The target is a bacterial 4Fe-4S ferredoxin-type domain-containing protein.

Target sequence: MSTEYGISFLKEKCIQCHGCEVACKSWRGVESGVRWRRVDNIWHGSYPMVTSASASIACMHCVEPACVEVCPEGAIEKRALDGIVVVDSDACSGCQVCLDACPFEVPQFGVDGKMQKCDLCISAIDMDSETPPCVATCPTKALLFGQMESEEKAGEERSMRSDRS

Starting nanobody, numbered sequentially along the chain: QVQLVESGGGLVQAGGSLRLSCAASGYTSSILGEGWFRQAPGKEREGVAAMYFKTGSTLYADSVKGRFTISRDKGKNTVYLQMDSLKPEDTATYYCAADYTTSSHYYRSQWGQGTQVTVSS

Here is the predicted structure of the unmutated complex.
């Protein structure tokens, strides 16, 4: 059993403003054409009884990350204590197998051809006292940052997967 | 880089106690926490106990709850694992590991070399 960092998404509170994806891209300096966090809009029903569901999607830092398992270079690691999934870009060959394996289509590839994605801002914030900019900018608090148990995180993964199907 | 050195392993009879130490040196200011992991021959490495430094929060594997206690001497940059009521099933190489909160080029977990614990019946 472990307590791991993660970001929960409360879809009922999301107003589709895209502030989280812009804040992440701007604060982290994410290159053109790449998004580590993105908002997808999903429409249900038929006019005029239409509802929308939005998914703010980034790396879930999965309990059992498929990307770690399939990486032929061992470039992707789930960290021992905090559970953050990290990428060693020097080891990455750019083969994109991790994209094929990710149920959320999270892996991104920029100008250097190497895998990149959300890292929970481990290089940019003090995880115990600061909040990632995507969470901090959300006007309705649809994103929550903190530590969670493995079963709770697995529940977030199932919820995000369901919304996409 | 942080250097982690485990000590305190050895041979002990079932029901006995040992105290493992994990001394950290080098760049220690950005360590999120430290944990103990163990690996028996032919088995996968498993988590035993962890401590998160800012909150003081601790976690234990179910198999060691009530028998093992993780603690820290902040002044010595040393984390301890007190192991009581030892069982033959606890026989393994014990490793400490640390995660950084930040790193300019290096995010991987840092591991010690390990210390052997053998519990005889």
């Amino acid at each position: 059993m472990s307590t791991e960092y993660g970001i929960s998404f409360l879809k009922e509170k999301c107003i589709q403003c895209h502030g989280c994806e812009v804040a992440c891209k701007s604060w982290r300096g994410v290159e053109s054409g790449v998004r580590w966090r993105r908002v997808d809009n999903i429409w249900h029903g038929s006019y005029p009884m239409v509802t929308s569901a939005s998914a703010s999607i980034a790396c879930m830092h999965c309990v059992e990350p498929a990307c770690v398992e399939v990486c032929p270079e061992g470039a992707i690691e789930k960290r021992a204590l905090d559970g953050i999934v990290v990428v060693d870009s020097d080891a990455c060959s750019g083969c994109q197998v991790c994209l094929d394996a990710c149920p959320f289509e999270v892996p991104q590839f920029g100008v250097d051809g190497k895998m990149q994605k959300c890292d929970l801002c481990i290089s940019a914030i003090d995880m115990d006292s600061e909040t990632p900019p995507c969470v901090a900018t959300c006007p309705t608090k649809a994103l929550l940052f903190g530590q969670m148990e493995s079963e709770e995180k697995a529940g977030e993964e199932r919820s995000m997967r369901s919304d996409r199907s | 880089q942080v250097q982690l050195v485990e000590s305190g392993g050895g041979l002990v009879q079932a029901g006995g106690s040992l105290r493992l130490s994990c001394a950290a040196s080098g760049y220690t200011s950005s360590i999120l926490g430290e944990g103990w992991f163990r690996q028996a021959p032919g088995k996968e490495r498993e988590g035993v106990a962890a401590m998160y430094f800012k909150t003081g929060s601790t976690l234990y594997a179910d198999s060691v709850k009530g028998r093992f206690t993780i603690s820290r001497d902040k002044g010595k940059n040393t984390v301890y694992l007190q192991m009581d009521s030892l069982k033959p099933e606890d026989t393994a190489t014990y490793y400490c590991a640390a995660d950084y909160t930040t790193s300019s080029h290096y995010y991987r977990s840092q591991w010690g070399q390990g210390t052997q614990v053998t519990v005889s019946s």

All structures and effects on binding described here were computed, and none was measured.

The first candidate changed the binder's aspartate 99 to leucine, and its predicted binding was far weaker than that of the parent, the starting nanobody. In CDR3, Asp99 had rested against the target's Arg79 and Leu81 and hydrogen-bonded to the backbone of Leu81 and Asp82, despite the latter's like charge. Leucine cannot make those bonds, which may explain why no reliable complex emerged.

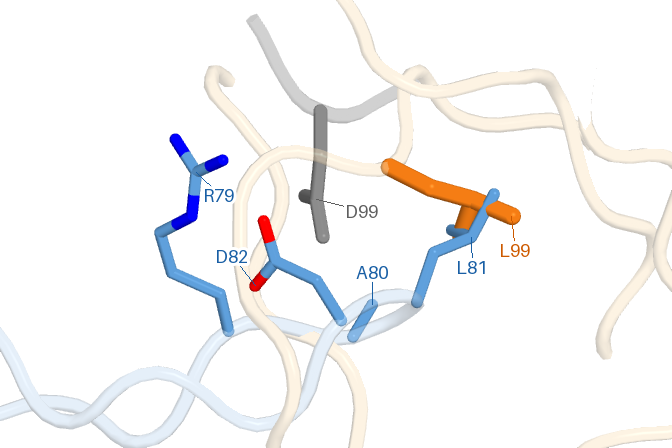
Aspartate 99 to leucine, overlaid on the parent's pose near target Arg79, Leu81 and Asp82, with the old side chain gray, the new one orange and target residues blue. Each close-up shows one of several predicted models, with close polar atoms joined by dashes; the text follows the consensus of the predictions, so the two can differ.

Changing threonine 102 to leucine, also in CDR3, made modeled binding drop sharply. The threonine had lain against the target's Ser123, and the variant could not be placed with confidence. A larger, wholly nonpolar side chain may have fitted poorly beside that small polar residue.

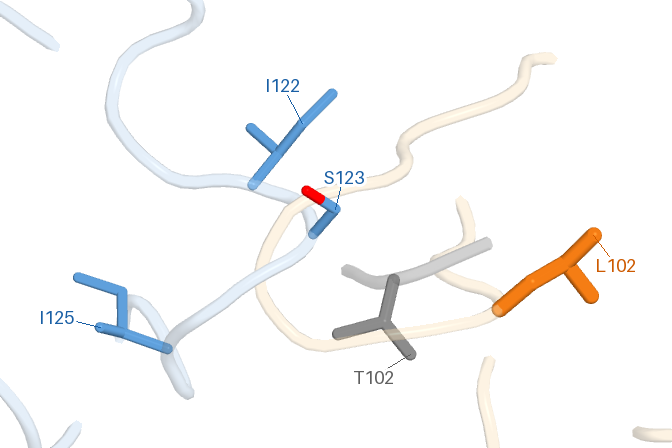
Threonine 102 to leucine, overlaid on the parent's pose beside target Ile122, Ser123 and Ile125.

Modeling suggested that tyrosine 107 to aspartate greatly loosened binding. This CDR3 tyrosine had covered the target's Val86, Ile122 and Ser123, while its backbone bonded to Arg79. The variant had no dependable pose, plausibly because a short, charged group was a poor substitute for a ring on a partly hydrophobic patch.

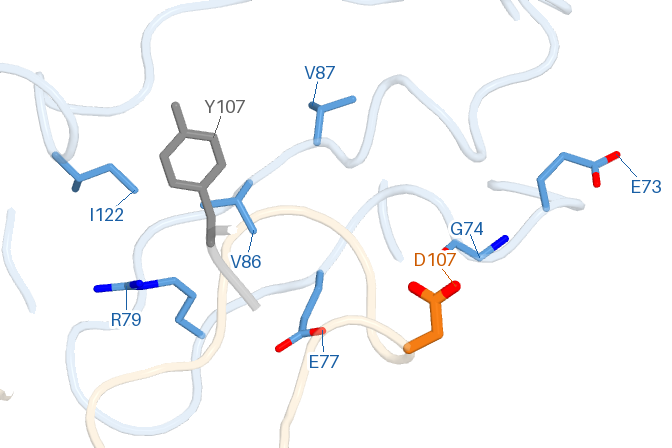
Tyrosine 107 to aspartate, overlaid on the parent's pose among target residues including Arg79, Val86 and Ile122.

With arginine 108 changed to tryptophan, the nanobody was predicted to associate far less readily than the parent. From CDR3, Arg108 had formed salt bridges with the target's Glu77 and Asp88 and a hydrogen bond to the Gly74 backbone. A neutral ring could not pair with those acids, a likely reason that the binding mode became uncertain.

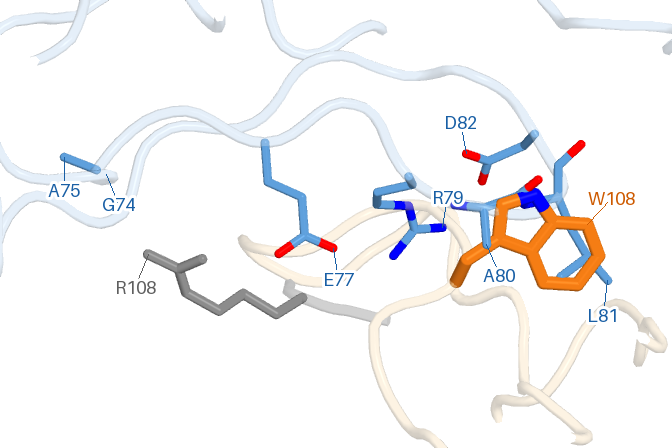
Arginine 108 to tryptophan, overlaid on the parent's pose near target Gly74, Glu77 and Arg79.

For serine 109 to threonine, computed binding was stronger than the parent's. This CDR3 position kept its backbone bond to the target's Glu77 and its bond to the Ala80 backbone, but traded a side-chain bond to Glu77 for packing against Ala80. The binder's Tyr107 also gained a hydrogen bond to target Ser123. Threonine's extra methyl group probably improved the fit while preserving a useful hydroxyl. This candidate became the parent.

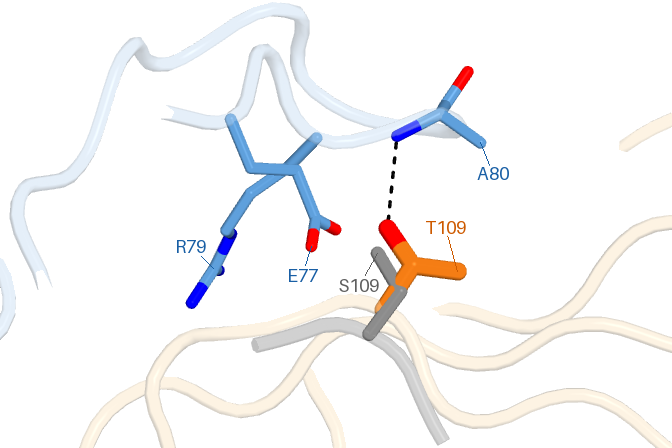
Serine 109 to threonine, beside target Glu77, Arg79 and Ala80.

Replacing phenylalanine 53 with histidine in CDR2 raised predicted binding by a large margin. The phenylalanine had made no consistent contact, and the histidine only grazed the target's Asp128. Elsewhere, the binder's Leu32 gained contact with target Met127, and its Tyr52 and Thr55 reached target Gln147, the latter through a hydrogen bond. Contact between binder Lys54 and Asp128 was lost, as was the new bond from Tyr107 to Ser123.

So slight a direct contact hardly explained the gain. A more polar ring beside an acidic loop may have let CDR2 settle differently. This candidate, carrying both Thr109 and His53, became the parent.

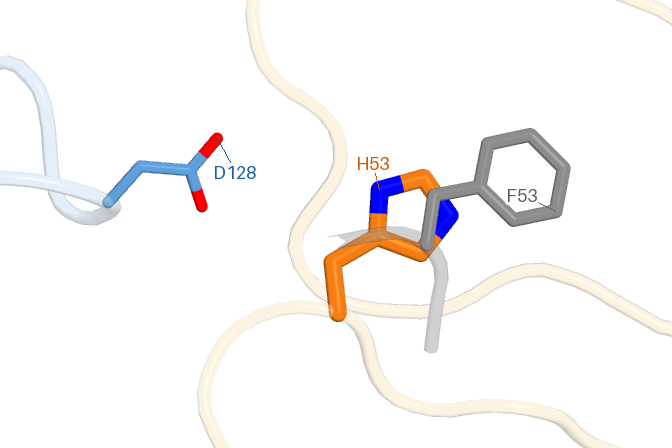
Phenylalanine 53 to histidine, near target Asp128.

The modeled complex indicated that tyrosine 100 to asparagine loosened binding. Both residues bonded through their backbone to the target's Arg79, so the direct CDR3 contact was unchanged. However, the binder's Phe37 lost contact with target Met1, and its Tyr52 no longer rested on Leu81 or Gln147, although Lys54 regained target Asp128. The ring may have supported the interface indirectly. The parent was kept.

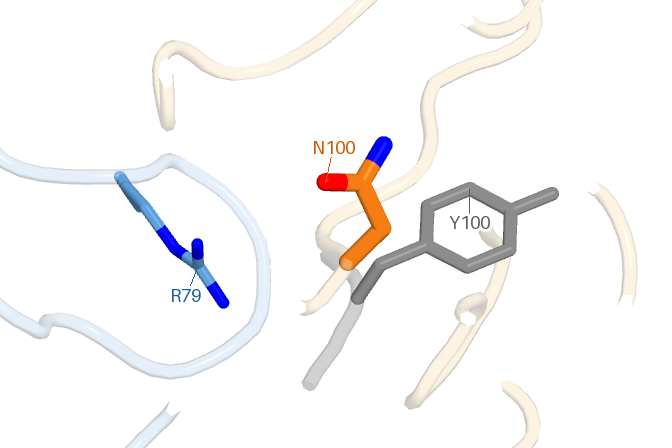
Tyrosine 100 to asparagine, beside target Arg79.

The candidate changing leucine 59 to glutamine was expected to associate much less readily than the parent. In CDR2, Leu59 had nestled against Met1 and Thr3 at the target's N-terminus. No credible pose was found with glutamine, whose polar amide was presumably less suited to covering a methionine.

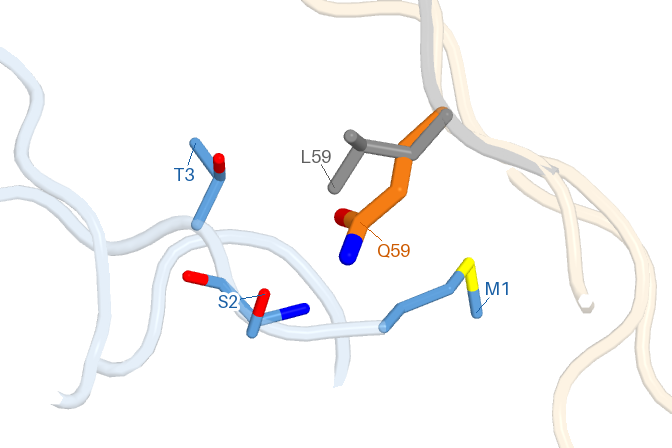
Leucine 59 to glutamine, overlaid on the parent's pose beside target Met1, Ser2 and Thr3.

With threonine 55 changed to isoleucine, predicted binding was far weaker than the parent's. This CDR2 threonine had both touched and hydrogen-bonded to the target's Gln147, and the variant lacked a trustworthy pose. Isoleucine kept the branched shape but added bulk and removed the hydroxyl, suggesting that a small polar group mattered here.

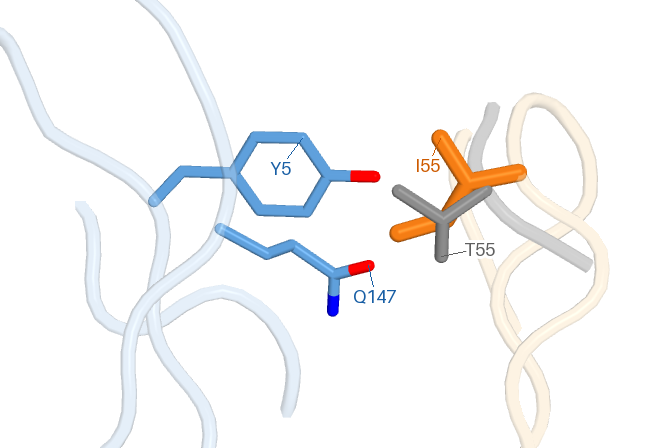
Threonine 55 to isoleucine, overlaid on the parent's pose near target Tyr5 and Gln147.

Changing tyrosine 106 to leucine left modeled binding about steady. This CDR3 position bonded to the target's Arg79 through its backbone with either side chain, and the binder's Arg108 gained some packing against target Asp88. The ring appeared dispensable, but the replacement offered no clear advantage and was not carried forward.

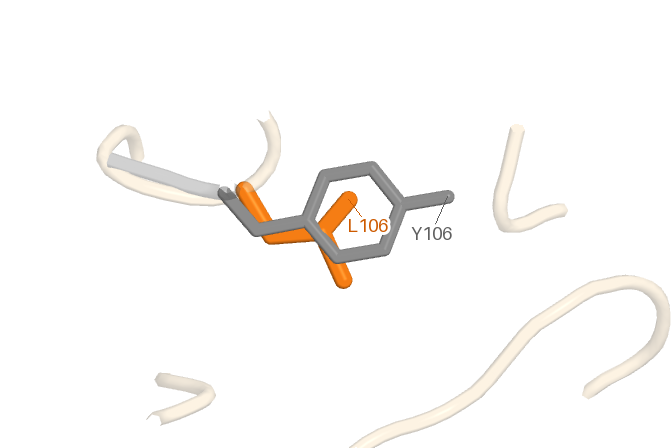
Aspartate-free close-up of tyrosine 106 to leucine, with no target residue near enough to be drawn.

Aspartate 99 to leucine was tried again on the current parent, and modeling suggested that it severely loosened binding. Here the binder's Asp99 had made a salt bridge with target Arg79 in addition to its bonds to the Leu81 and Asp82 backbone. Leucine could supply none of these, and the pose was again unresolved.

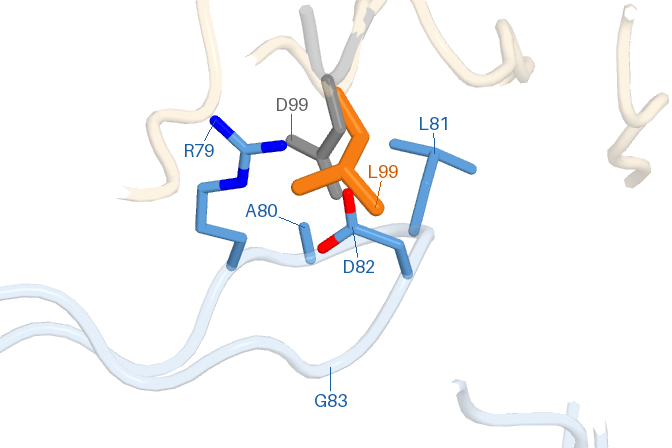
Aspartate 99 to leucine, overlaid on the current parent's pose along target Arg79 to Gly83.

Changing tyrosine 52 to glutamine gave a nanobody predicted to associate far less readily than the parent. In CDR2, Tyr52 had hydrogen-bonded to the backbone of target Leu81 while lying against Leu81 and Gln147. Glutamine can also form hydrogen bonds, yet it yielded no convincing complex, so the ring's reach and flat surface probably mattered.

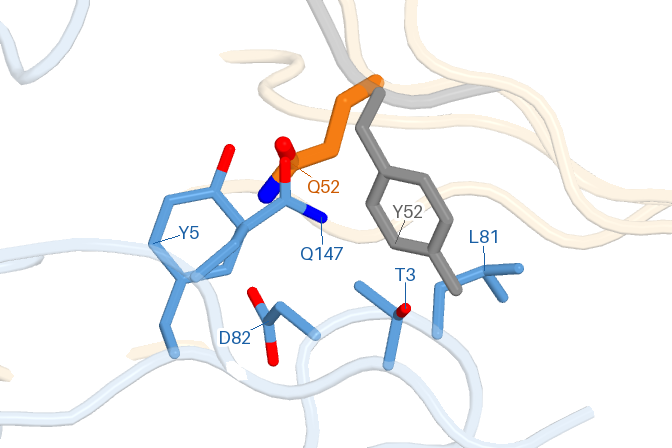
Tyrosine 52 to glutamine, overlaid on the parent's pose among target residues including Leu81 and Gln147.

For aspartate 99 to alanine, computed binding fell far below the parent's. Alanine removed the carboxylate that had engaged the target's Arg79 and the Leu81 and Asp82 backbone, and the variant could not be reliably positioned. Since a small side chain fared as poorly as leucine, lost polar bonds were a likelier explanation than crowding. Relieving the like-charge approach to Asp82 apparently did not compensate.

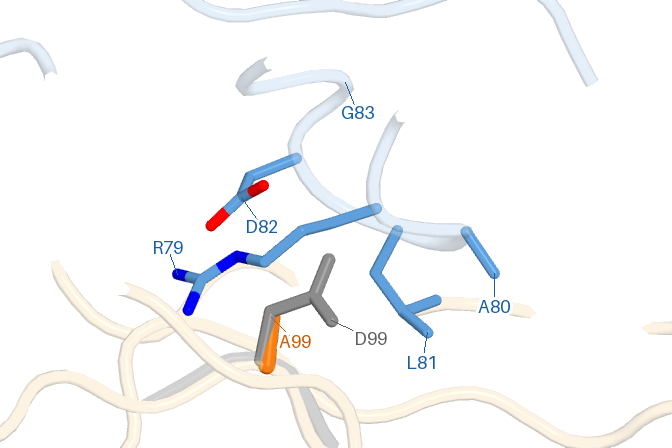
Aspartate 99 to alanine, overlaid on the parent's pose along target Arg79 to Gly83.

Replacing alanine 50 with leucine lowered predicted binding steeply. This CDR2 alanine had touched the target's Met1, and no well-defined complex was obtained with leucine. Although a nonpolar partner suits methionine, there may have been no room for a larger one.

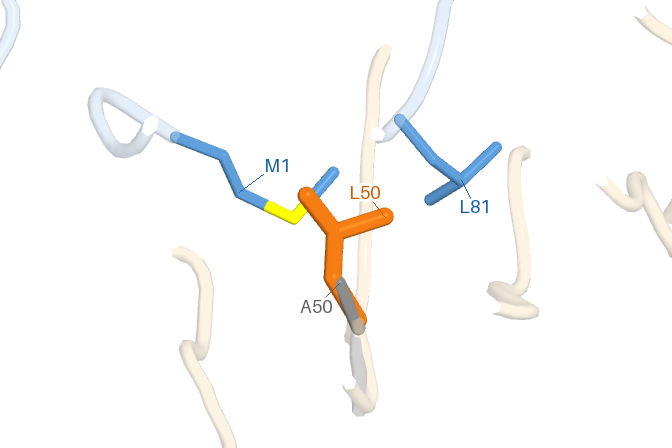
Alanine 50 to leucine, overlaid on the parent's pose near target Met1 and Leu81.

The modeled complex suggested that serine 30 to glycine loosened binding. In CDR1, Ser30 had hydrogen-bonded to the target's Asp126, whereas glycine made no lasting contact. The binder's Tyr52 also lost its packing on target Leu81 and its Thr55 lost Gln147, while Lys54 gained contact with target Asp128. The hydroxyl may have anchored this edge of the interface, though glycine's flexibility could also have contributed. The parent was kept.

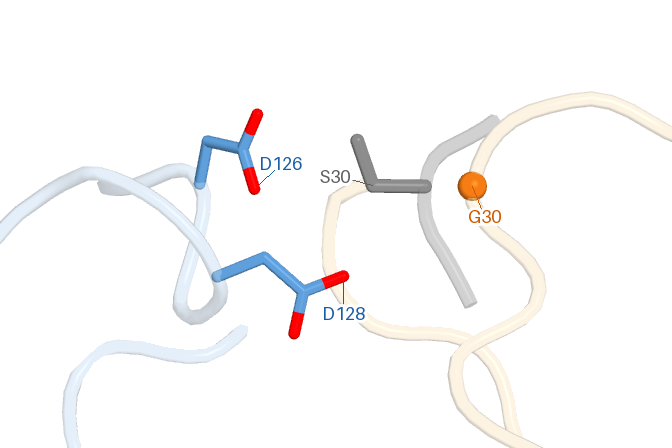
Serine 30 to glycine, near target Asp126 and Asp128.

The best design overall carried serine 109 to threonine and phenylalanine 53 to histidine. Its interface was modeled with confidence, and its predicted binding was far stronger than the starting nanobody's.

Final sequence: QVQLVESGGGLVQAGGSLRLSCAASGYTSSILGEGWFRQAPGKEREGVAAMYHKTGSTLYADSVKGRFTISRDKGKNTVYLQMDSLKPEDTATYYCAADYTTSSHYYRTQWGQGTQVTVSS

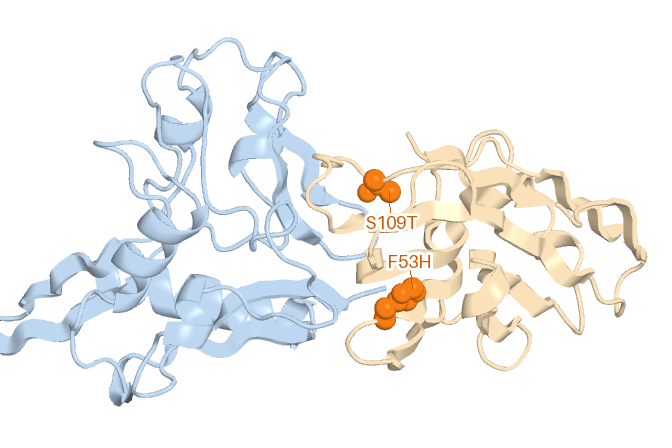
The whole final complex, with the target pale blue, the binder pale orange and the side chains that differ from the start as orange spheres.

Against this target, the predictions favored a CDR3 matched to the stretch from Glu77 to Asp88. On the binder, that meant aspartate at 99 for target Arg79 and the neighboring backbone, arginine at 108 for the two target acids, tyrosine at 107 over Val86, and threonine at 109 against Ala80. Binder position 102 preferred threonine to leucine. Positions 100 and 106 both bonded through their backbone, but 100 did worse with asparagine while 106 tolerated leucine.

Outside CDR3, the predictions favored tyrosine at 52 against target Leu81, histidine over phenylalanine at 53, and small hydroxyl-bearing residues at 30 and 55 for target Asp126 and Gln147. Target Met1 was best served by a small alanine at 50 and a nonpolar leucine at 59. The binder's framework residues Phe37 and Trp111 also contacted target Ala80 but were never varied. The predictions argued against removing the charges at 99 and 108, stripping those hydroxyls, adding bulk at 50 or 102, and exchanging the packing side chains at 52, 59 and 107 for polar ones.